# Nanobody substitutions against an Aneurinibacillus NIPSNAP protein

The target is a NIPSNAP domain-containing protein from Aneurinibacillus.

Target sequence: MIFELRKYTAMPGKMPDLLKRFENHTLRLFKKHDMSIVGFWCAEIDDNSADEIFYLLTFKDRNHLETSWNQFFTDEEWIKVKKESEKNGPLVAGVKSTILRTPAFFREGHEERRRE

Starting nanobody, numbered sequentially along the chain: QVQLVETGGGLVQAGGSLRLSCAASGRTFSIYVIAWFRQAPGTEREFVALIEGNGITQYADSVKGRFVISRDNDKNMAYLQMNSLKSEDTAIYYCGAAFGDDGNYARNPENIDYWGQGTQVTVSS

Predicted complex (target, then binder):
Amino acid sequence: MIFELRKYTAMPGKMPDLLKRFENHTLRLFKKHDMSIVGFWCAEIDDNSADEIFYLLTFKDRNHLETSWNQFFTDEEWIKVKKESEKNGPLVAGVKSTILRTPAFFREGHEERRRE
Amino acid sequence: QVQLVETGGGLVQAGGSLRLSCAASGRTFSIYVIAWFRQAPGTEREFVALIEGNGITQYADSVKGRFVISRDNDKNMAYLQMNSLKSEDTAIYYCGAAFGDDGNYARNPENIDYWGQGTQVTVSS
Repeated sequence: MIFELRKYTAMPGKMPDLLKRFENHTLRLFKKHDMSIVGFWCAEIDDNSADEIFYLLTFKDRNHLETSWNQFFTDEEWIKVKKESEKNGPLVAGVKSTILRTPAFFREGHEERRRE
Repeated sequence: QVQLVETGGGLVQAGGSLRLSCAASGRTFSIYVIAWFRQAPGTEREFVALIEGNGITQYADSVKGRFVISRDNDKNMAYLQMNSLKSEDTAIYYCGAAFGDDGNYARNPENIDYWGQGTQVTVSS
């Protein structure tokens, strides 16, 4: 099991439109392509980071991650949604992706909790 | 980790053509936007062309109509066909990869996740 932490930075003034795209389209399309959301957050800090979104995906392995993203990026519904939502300019200024694994010591602790 | 290697650079006369190749290893190529940038002596690295995993392309105005970017995701290759070359096209050409499907942010070199080492293109008059 691996995780992908994604940080989106919205274009100035585009945060509401970006959040609306996630709510109305993107999260459902993640489910369609076997992409499991662990959490979804907006940054809760000073004015300089108000336009940042973080979300955490989980995948079985690296091949699952790559296959699901390829299917998502080539989905005709997503392509149309992205084009329509950005007709007045891009919504996203930047995306950072960090691939994560759980260290062995933490997996061992969680196995004990599953026996409850 | 993606490793990128550019090939196909060299010396060519004005009006000639070259084809640059960008070979990728390590990860599935189709989930990256592939972009070419160039840098001439005394200048900053400038955007040339990009191609999204789905084949959508963008070009800098200075190369539009002369350069054609393409990709072969099965072979993990991207190509830049450069036609009608001019002396101002002389530069080191870099292949870059940005994870995702958004060409707009990949026009900014700060958003490129992986860079090749570059290949020299020299256009003689």

All structures and effects on binding here are computed predictions, not measurements.

## Design 1: I34M, N104D

Q: The binder's I34 (CDR1) has no steady target contact, and its N104 (CDR3) rests on target P90. Do I34M and N104D reduce predicted affinity?

A: Yes, it seems to decrease, and no reliable pose emerges. The two effects cannot be separated. The starting sequence remains the parent, the best design so far and the basis for the next.

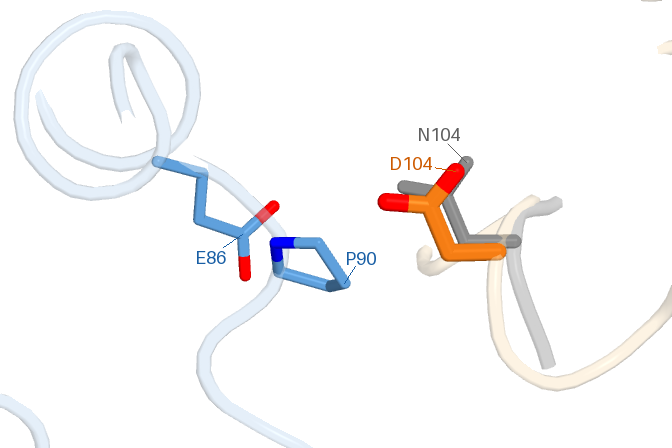
N104D near target E86 and P90, with the old side chain gray, the new one orange and target residues blue. In every panel, a dashed line is a polar contact in that particular model; the discussion ignores those that don't recur across predictions.

## Design 2: G100T, D102E, N104D, A106L

Q: In CDR3, G100 grazes target F73, D102 lies against target K82 near the like-charged E86, N104 touches target P90, and A106 has no steady contact. Are G100T, D102E, N104D and A106L an upgrade?

A: Yes, a predicted upgrade, and this becomes the parent. E102 forms a salt bridge with target R21 and packs on V92 and V95, though E86 remains close. T100 brushes the target, D104 keeps P90, and L106 stays free. Binder E52 now pairs with target K82, while binder F99 gains target L65 and a backbone hydrogen bond to R6. Glutamate's reach may help, but the credit is shared.

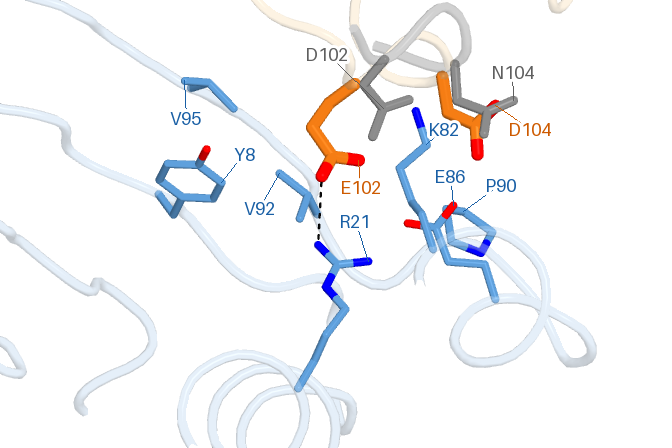
D102E and N104D with target R21, K82, E86, P90, V92 and V95.

## Design 3: T28S

Q: The binder's T28 (CDR1) packs and hydrogen-bonds against helical target E66. As we decide what to keep, should T28S bind worse than the parent?

A: Yes, it is predicted to bind worse. S28 preserves both interactions and binder N54 gains target F73 and T74, but binder S30 loses target N70, and binder F99 loses R6 and F73. Threonine's methyl may help position the loop.

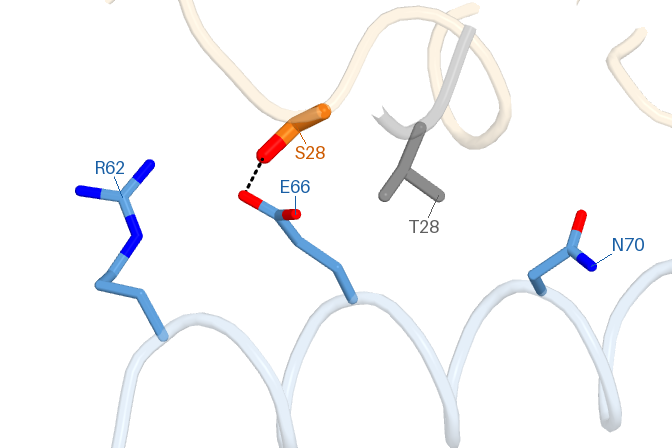
T28S with target R62, E66 and N70.

## Design 4: Y105R

Q: The binder's Y105 (CDR3) lies along the target strand A93–G94–V95, hydrogen-bonding to V95's backbone. Could you tell me whether Y105R improves affinity?

A: No, predicted affinity drops sharply, with no dependable pose. A flexible, charged arginine probably cannot replace a flat ring on this largely nonpolar stretch.

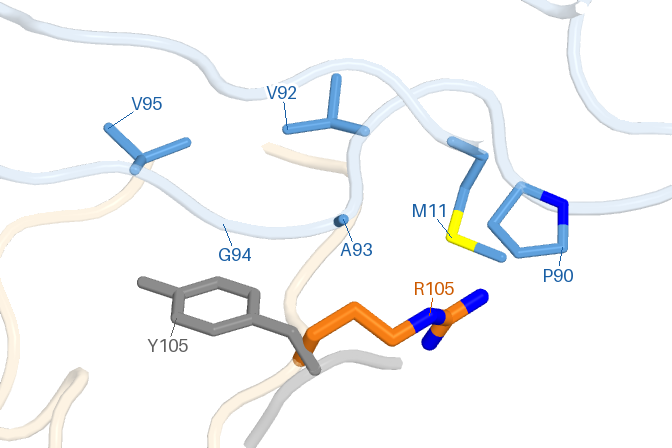
Y105R with target P90 and V92 through V95.

## Design 5: T28S, S30K, F99Y, D104S

Q: Binder T28 and S30 hydrogen-bond to target E66 and N70, respectively. Binder F99 sits among target E4, L65, W69, F73 and S97, and binder D104 touches P90. Say we introduce T28S, S30K, F99Y and D104S: gain, loss or no real change?

A: A large predicted loss, without a credible pose. T28S is already unfavorable alone, and a hydroxyl may crowd position 99, but the blame cannot be divided.

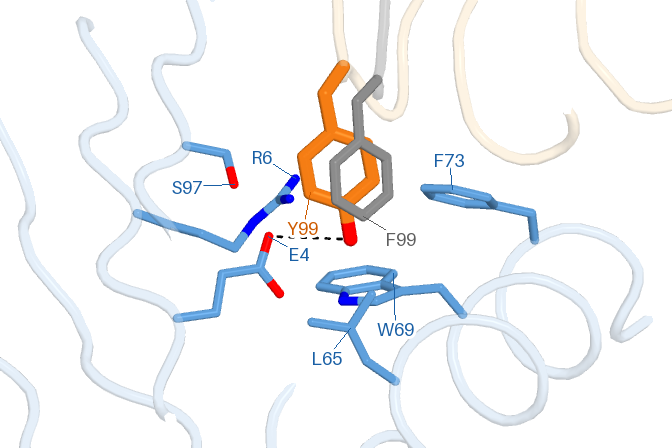
F99Y with target E4, R6, L65, W69, F73 and S97.

## Design 6: E102D

Q: The binder's E102 pairs with target R21 and lies on V92 and V95. Does E102D reduce affinity?

A: Yes, predicted affinity falls steeply and the pose becomes uncertain. Aspartate keeps the charge but is one carbon shorter, probably too short for R21. The starting design docks with D102, so the need for length may depend on the surrounding loop.

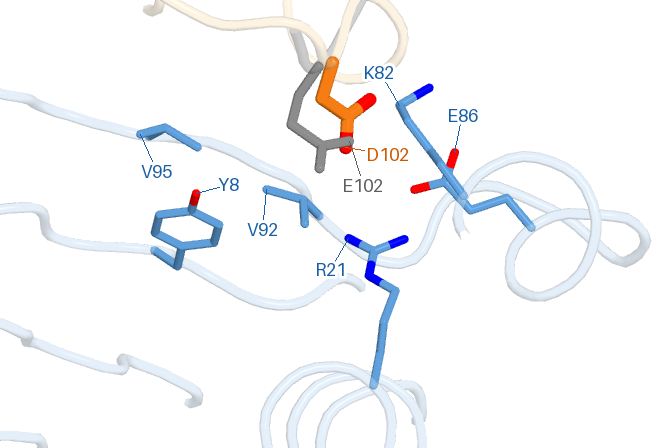
E102D with target R21, K82, E86, V92 and V95.

## Design 7: Y32H

Q: The binder's Y32 (CDR1) has no steady target contact. Is Y32H an upgrade over the parent?

A: No, it is a major predicted downgrade. H32 makes no steady contact either, yet binder T28, S30 and F99 lose their hydrogen bonds. Binder D101 picks up target R6 and Y8, and binder E102 picks up K82. This rearrangement suggests that tyrosine supports the loops' shape.

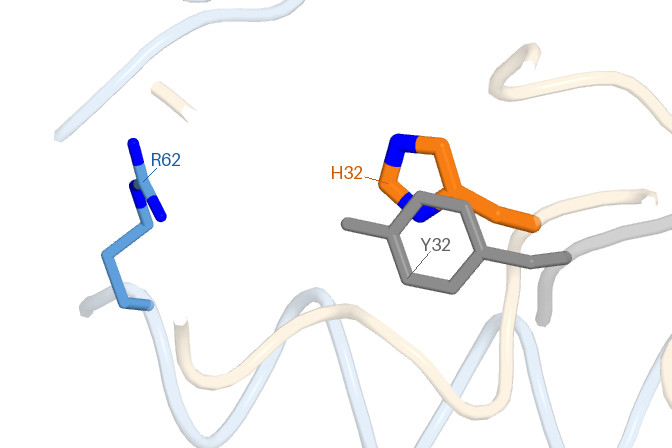
Y32H near target R62.

## Design 8: T28V, F99L, D101S, D104E

Q: Binder T28 contacts target E66, F99 fills the site by target W69, and D104 touches target P90. Binder D101 packs on target F73, hydrogen-bonds to W78 and pairs with K82. Should a design with T28V, F99L, D101S and D104E bind worse?

A: Yes, worse than the parent, by prediction. V28 still contacts target E66 and adds N70, but L99 packs only on W69, S101 keeps only F73, and E104 just skims P90. Lost aromatic bulk and charge plausibly outweigh scattered new contacts.

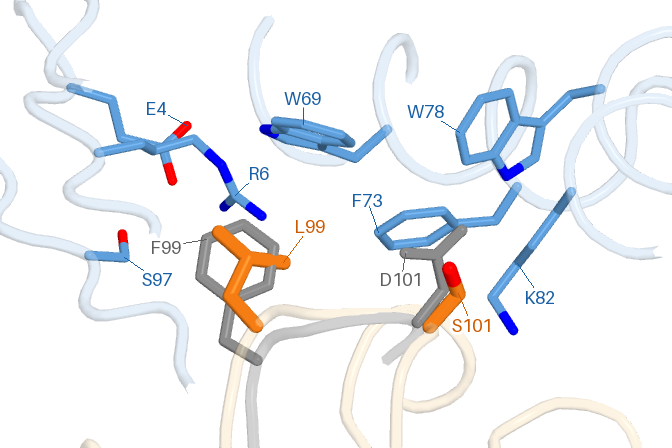
F99L and D101S with target W69, F73, W78 and K82.

## Design 9: S30T, I31L, T100I, Y105F

Q: Binder S30 hydrogen-bonds to target N70, and I31 packs on the target's helical W69, N70 and F73. Binder T100 grazes target F73 and V95, and Y105 bonds to the V95 backbone. Would you tell me whether S30T, I31L, T100I and Y105F improve affinity?

A: No, computed affinity drops greatly, and no trustworthy pose remains. Altered branching at 31 or the missing hydroxyl at 105 could matter, but neither is isolated.

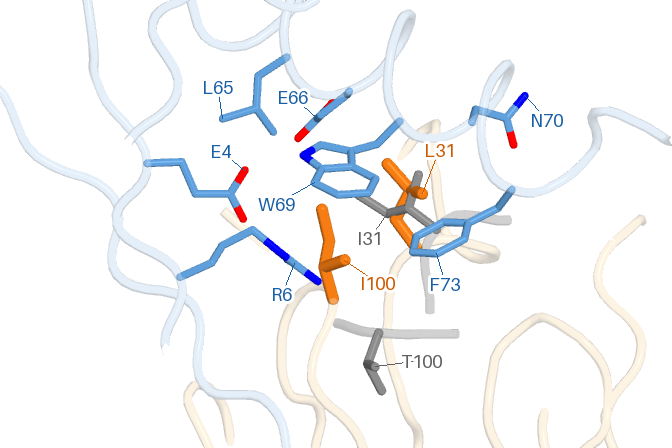
I31L and T100I with target E66, W69, N70 and F73.

## Design 10: V33T, I56D

Q: Neither V33 (CDR1) nor I56 (CDR2) of the binder steadily touches the target. Say we introduce V33T and I56D: gain, loss or no real change?

A: A predicted gain, giving a new parent. D56 forms a salt bridge with helical target K83, binder T100 settles on target V95, and T33 remains out of contact. An acid suits this lysine-bearing helix, although V33T may also contribute.

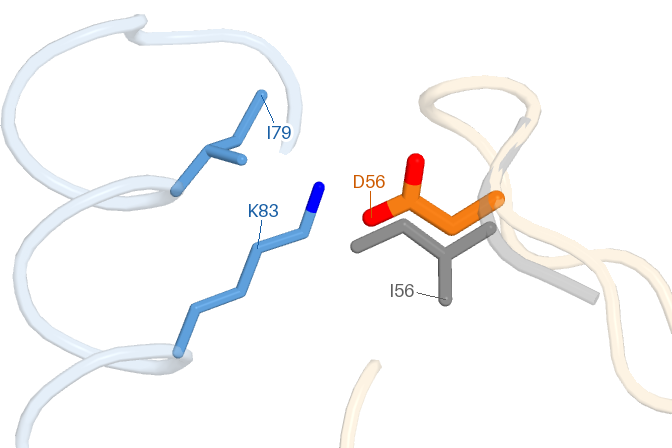
I56D with target I79 and K83.

## Design 11: E102Y, Y105H

Q: Binder E102 pairs with target R21, and binder Y105 covers target A93 through V95 and bonds to the backbone there. Do E102Y and Y105H reduce affinity?

A: Yes, modelled affinity decreases heavily. Y102 adds packing on target Y8 and K82 but trades the R21 salt bridge for a hydrogen bond. H105 still covers the strand without bonding to it. Extra packing apparently cannot compensate for these polar losses.

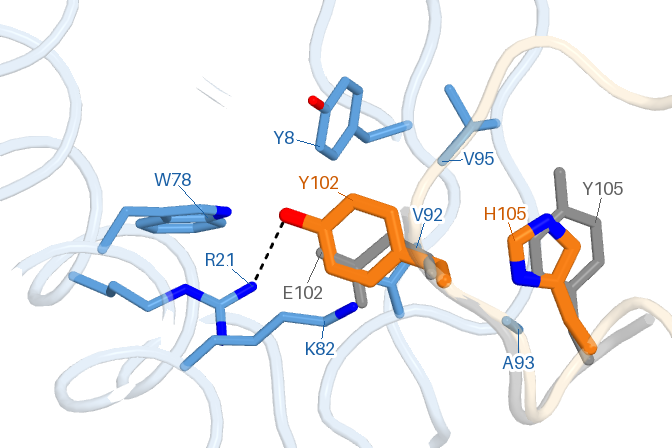
E102Y and Y105H with target Y8, R21, K82, V92, A93 and V95.

## Design 12: I31V

Q: The binder's I31 lies against target E66, W69, N70 and F73. Is I31V an upgrade?

A: No, it is a steep predicted downgrade. V31 no longer reaches E66, and binder F99 loses target E4 and S97. Isoleucine's extra carbon probably fills space along the helix and helps seat F99.

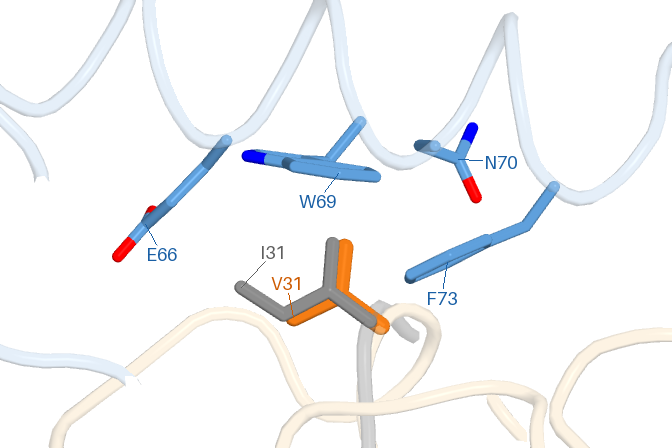
I31V with target E66, W69, N70 and F73.

## Design 13: F99G

Q: The binder's F99 spans target strand residues E4 and S97 and helix residues L65, W69 and F73, while its backbone bonds to R6. Should F99G bind worse than the parent?

A: Yes, it is expected to bind far worse. G99 keeps the backbone bond but loses all the packing, presumably leaving this partly aromatic pocket empty.

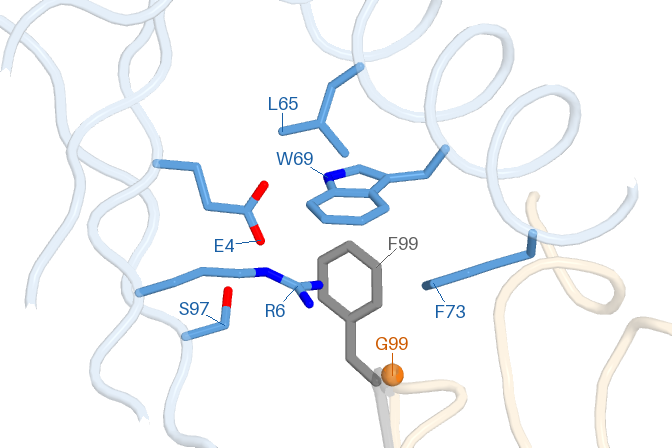
F99G with target E4, R6, L65, W69, F73 and S97.

## Design 14: I34M, E52K, T100G, E102D

Q: Binder I34 has no steady contact, E52 (CDR2) pairs with target K82, T100 touches target V95, and E102 pairs with target R21. May I ask whether I34M, E52K, T100G and E102D improve affinity?

A: No, predicted affinity plunges, and the binder cannot be placed reliably. K52 would put a positive charge beside target K82, but E102D, harmful alone in an earlier parent, could be enough.

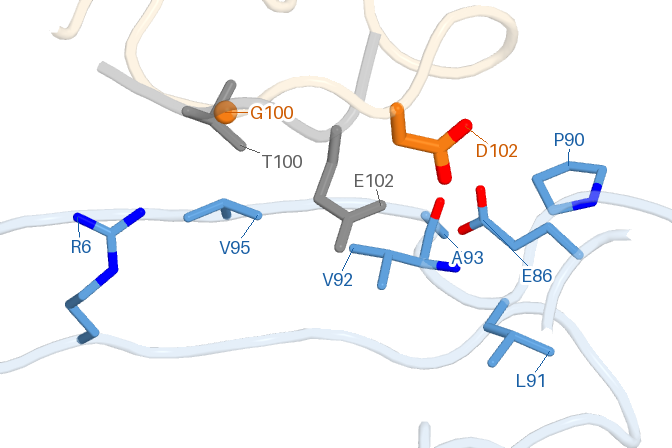
E102D and T100G, laid onto the earlier design's pose, with target R6, E86, V92 and V95.

## Design 15: D101N, N111H

Q: Binder D101 engages target F73, W78 and K82, while binder N111 (CDR3) brushes target A93. Say we introduce D101N and N111H: gain, loss or no real change?

A: A severe predicted loss, with no convincing pose. Asparagine resembles aspartate in shape but cannot form the salt bridge to K82. That is the likelier cause, though N111H is not excluded.

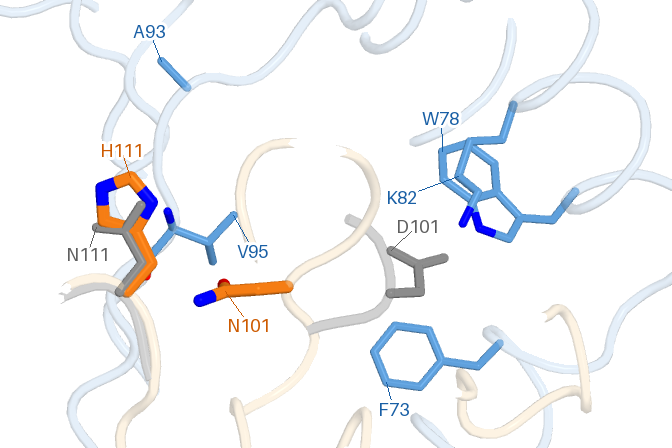
D101N and N111H, laid onto the earlier design's pose, with target F73, W78, K82, A93 and V95.

## Design 16: D56I, T100G

Q: Binder D56 pairs with target K83, and binder T100 rests on target V95. Do D56I and T100G, both restoring starting residues, reduce affinity?

A: Yes, predicted affinity decreases. I56 only grazes target I79, and G100 only F73. Binder F99 loses target R6 and L65, and binder D101 loses its K82 salt bridge. The missing acid and a more flexible CDR3 may both contribute.

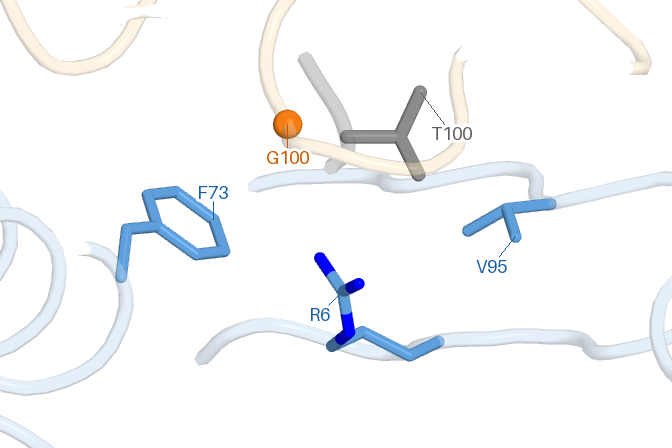
T100G with target R6, F73 and V95.

## Design 17: G53P

Q: The binder's G53 (CDR2) makes glancing contact with target T74. Is G53P an upgrade?

A: Yes, a large predicted upgrade, and it becomes the parent. P53 packs on target F73. Proline probably offers that ring a nonpolar partner while stiffening CDR2. Binder T28 and S30 lose their hydrogen bonds to target E66 and N70, so those appear dispensable here.

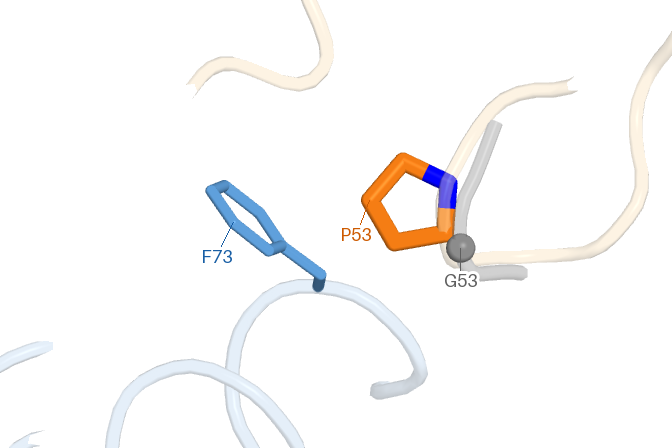
G53P with target F73.

## Design 18: F99I

Q: The binder's F99 still occupies the pocket lined by target L65, W69 and F73. Should F99I bind worse than the parent?

A: Yes, much worse, by prediction. Binder I99 keeps the backbone bond to target R6 but none of the packing. Binder Y32 gains a hydrogen bond to target R62, while binder T100 loses V95 and D101 loses its K82 salt bridge. Hydrophobicity alone seems insufficient without the ring's shape.

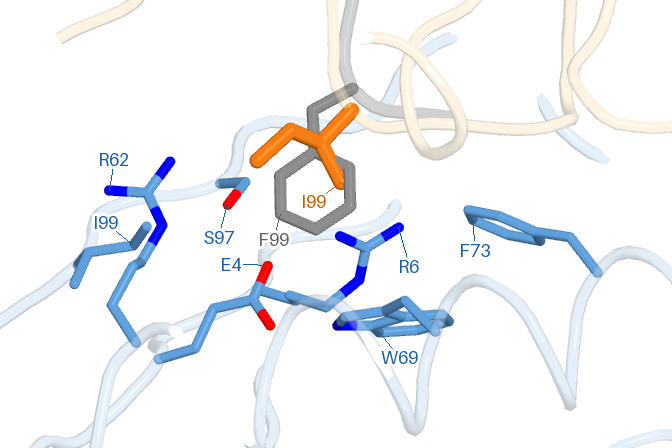
F99I with target E4, R6, W69, F73 and S97.

## What this target wants

Design 17 is the best overall, with a confident modelled interface and far better predicted binding than the start. It carries V33T, G53P, I56D, G100T, D102E, N104D and A106L.

Final sequence: QVQLVETGGGLVQAGGSLRLSCAASGRTFSIYTIAWFRQAPGTEREFVALIEPNGDTQYADSVKGRFVISRDNDKNMAYLQMNSLKSEDTAIYYCGAAFTDEGDYLRNPENIDYWGQGTQVTVSS

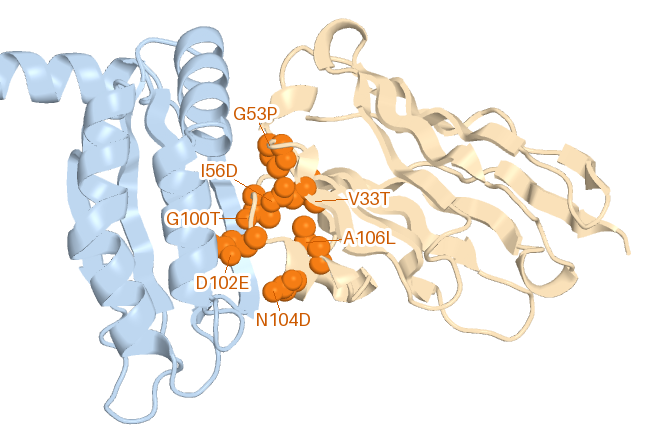
The final complex, target pale blue and binder pale orange, with side chains that differ from the start as orange spheres.

The predictions favor closely fitted nonpolar side chains on the binder: phenylalanine at 99 in the pocket by target W69, isoleucine at 31 along the helix, and proline at 53 against target F73. Tyrosine at 105 both covers the target strand and bonds to its V95 backbone, with binder T100 packing on the same valine.

They also favor acids facing the target's basic residues: binder E52 and D101 at K82, and the longer glutamate at 102 to reach R21. Evidence for binder D56 is weaker, since it is never tested alone and its salt bridge to target K83 is absent from the final interface.

The predictions argue against shrinking binder positions 31, 99 or 102, neutralizing or reversing those acids, and putting arginine at 105. They also discourage T28S and Y32H: even a conservative substitution, or one without direct target contact, can unsettle the modelled interface.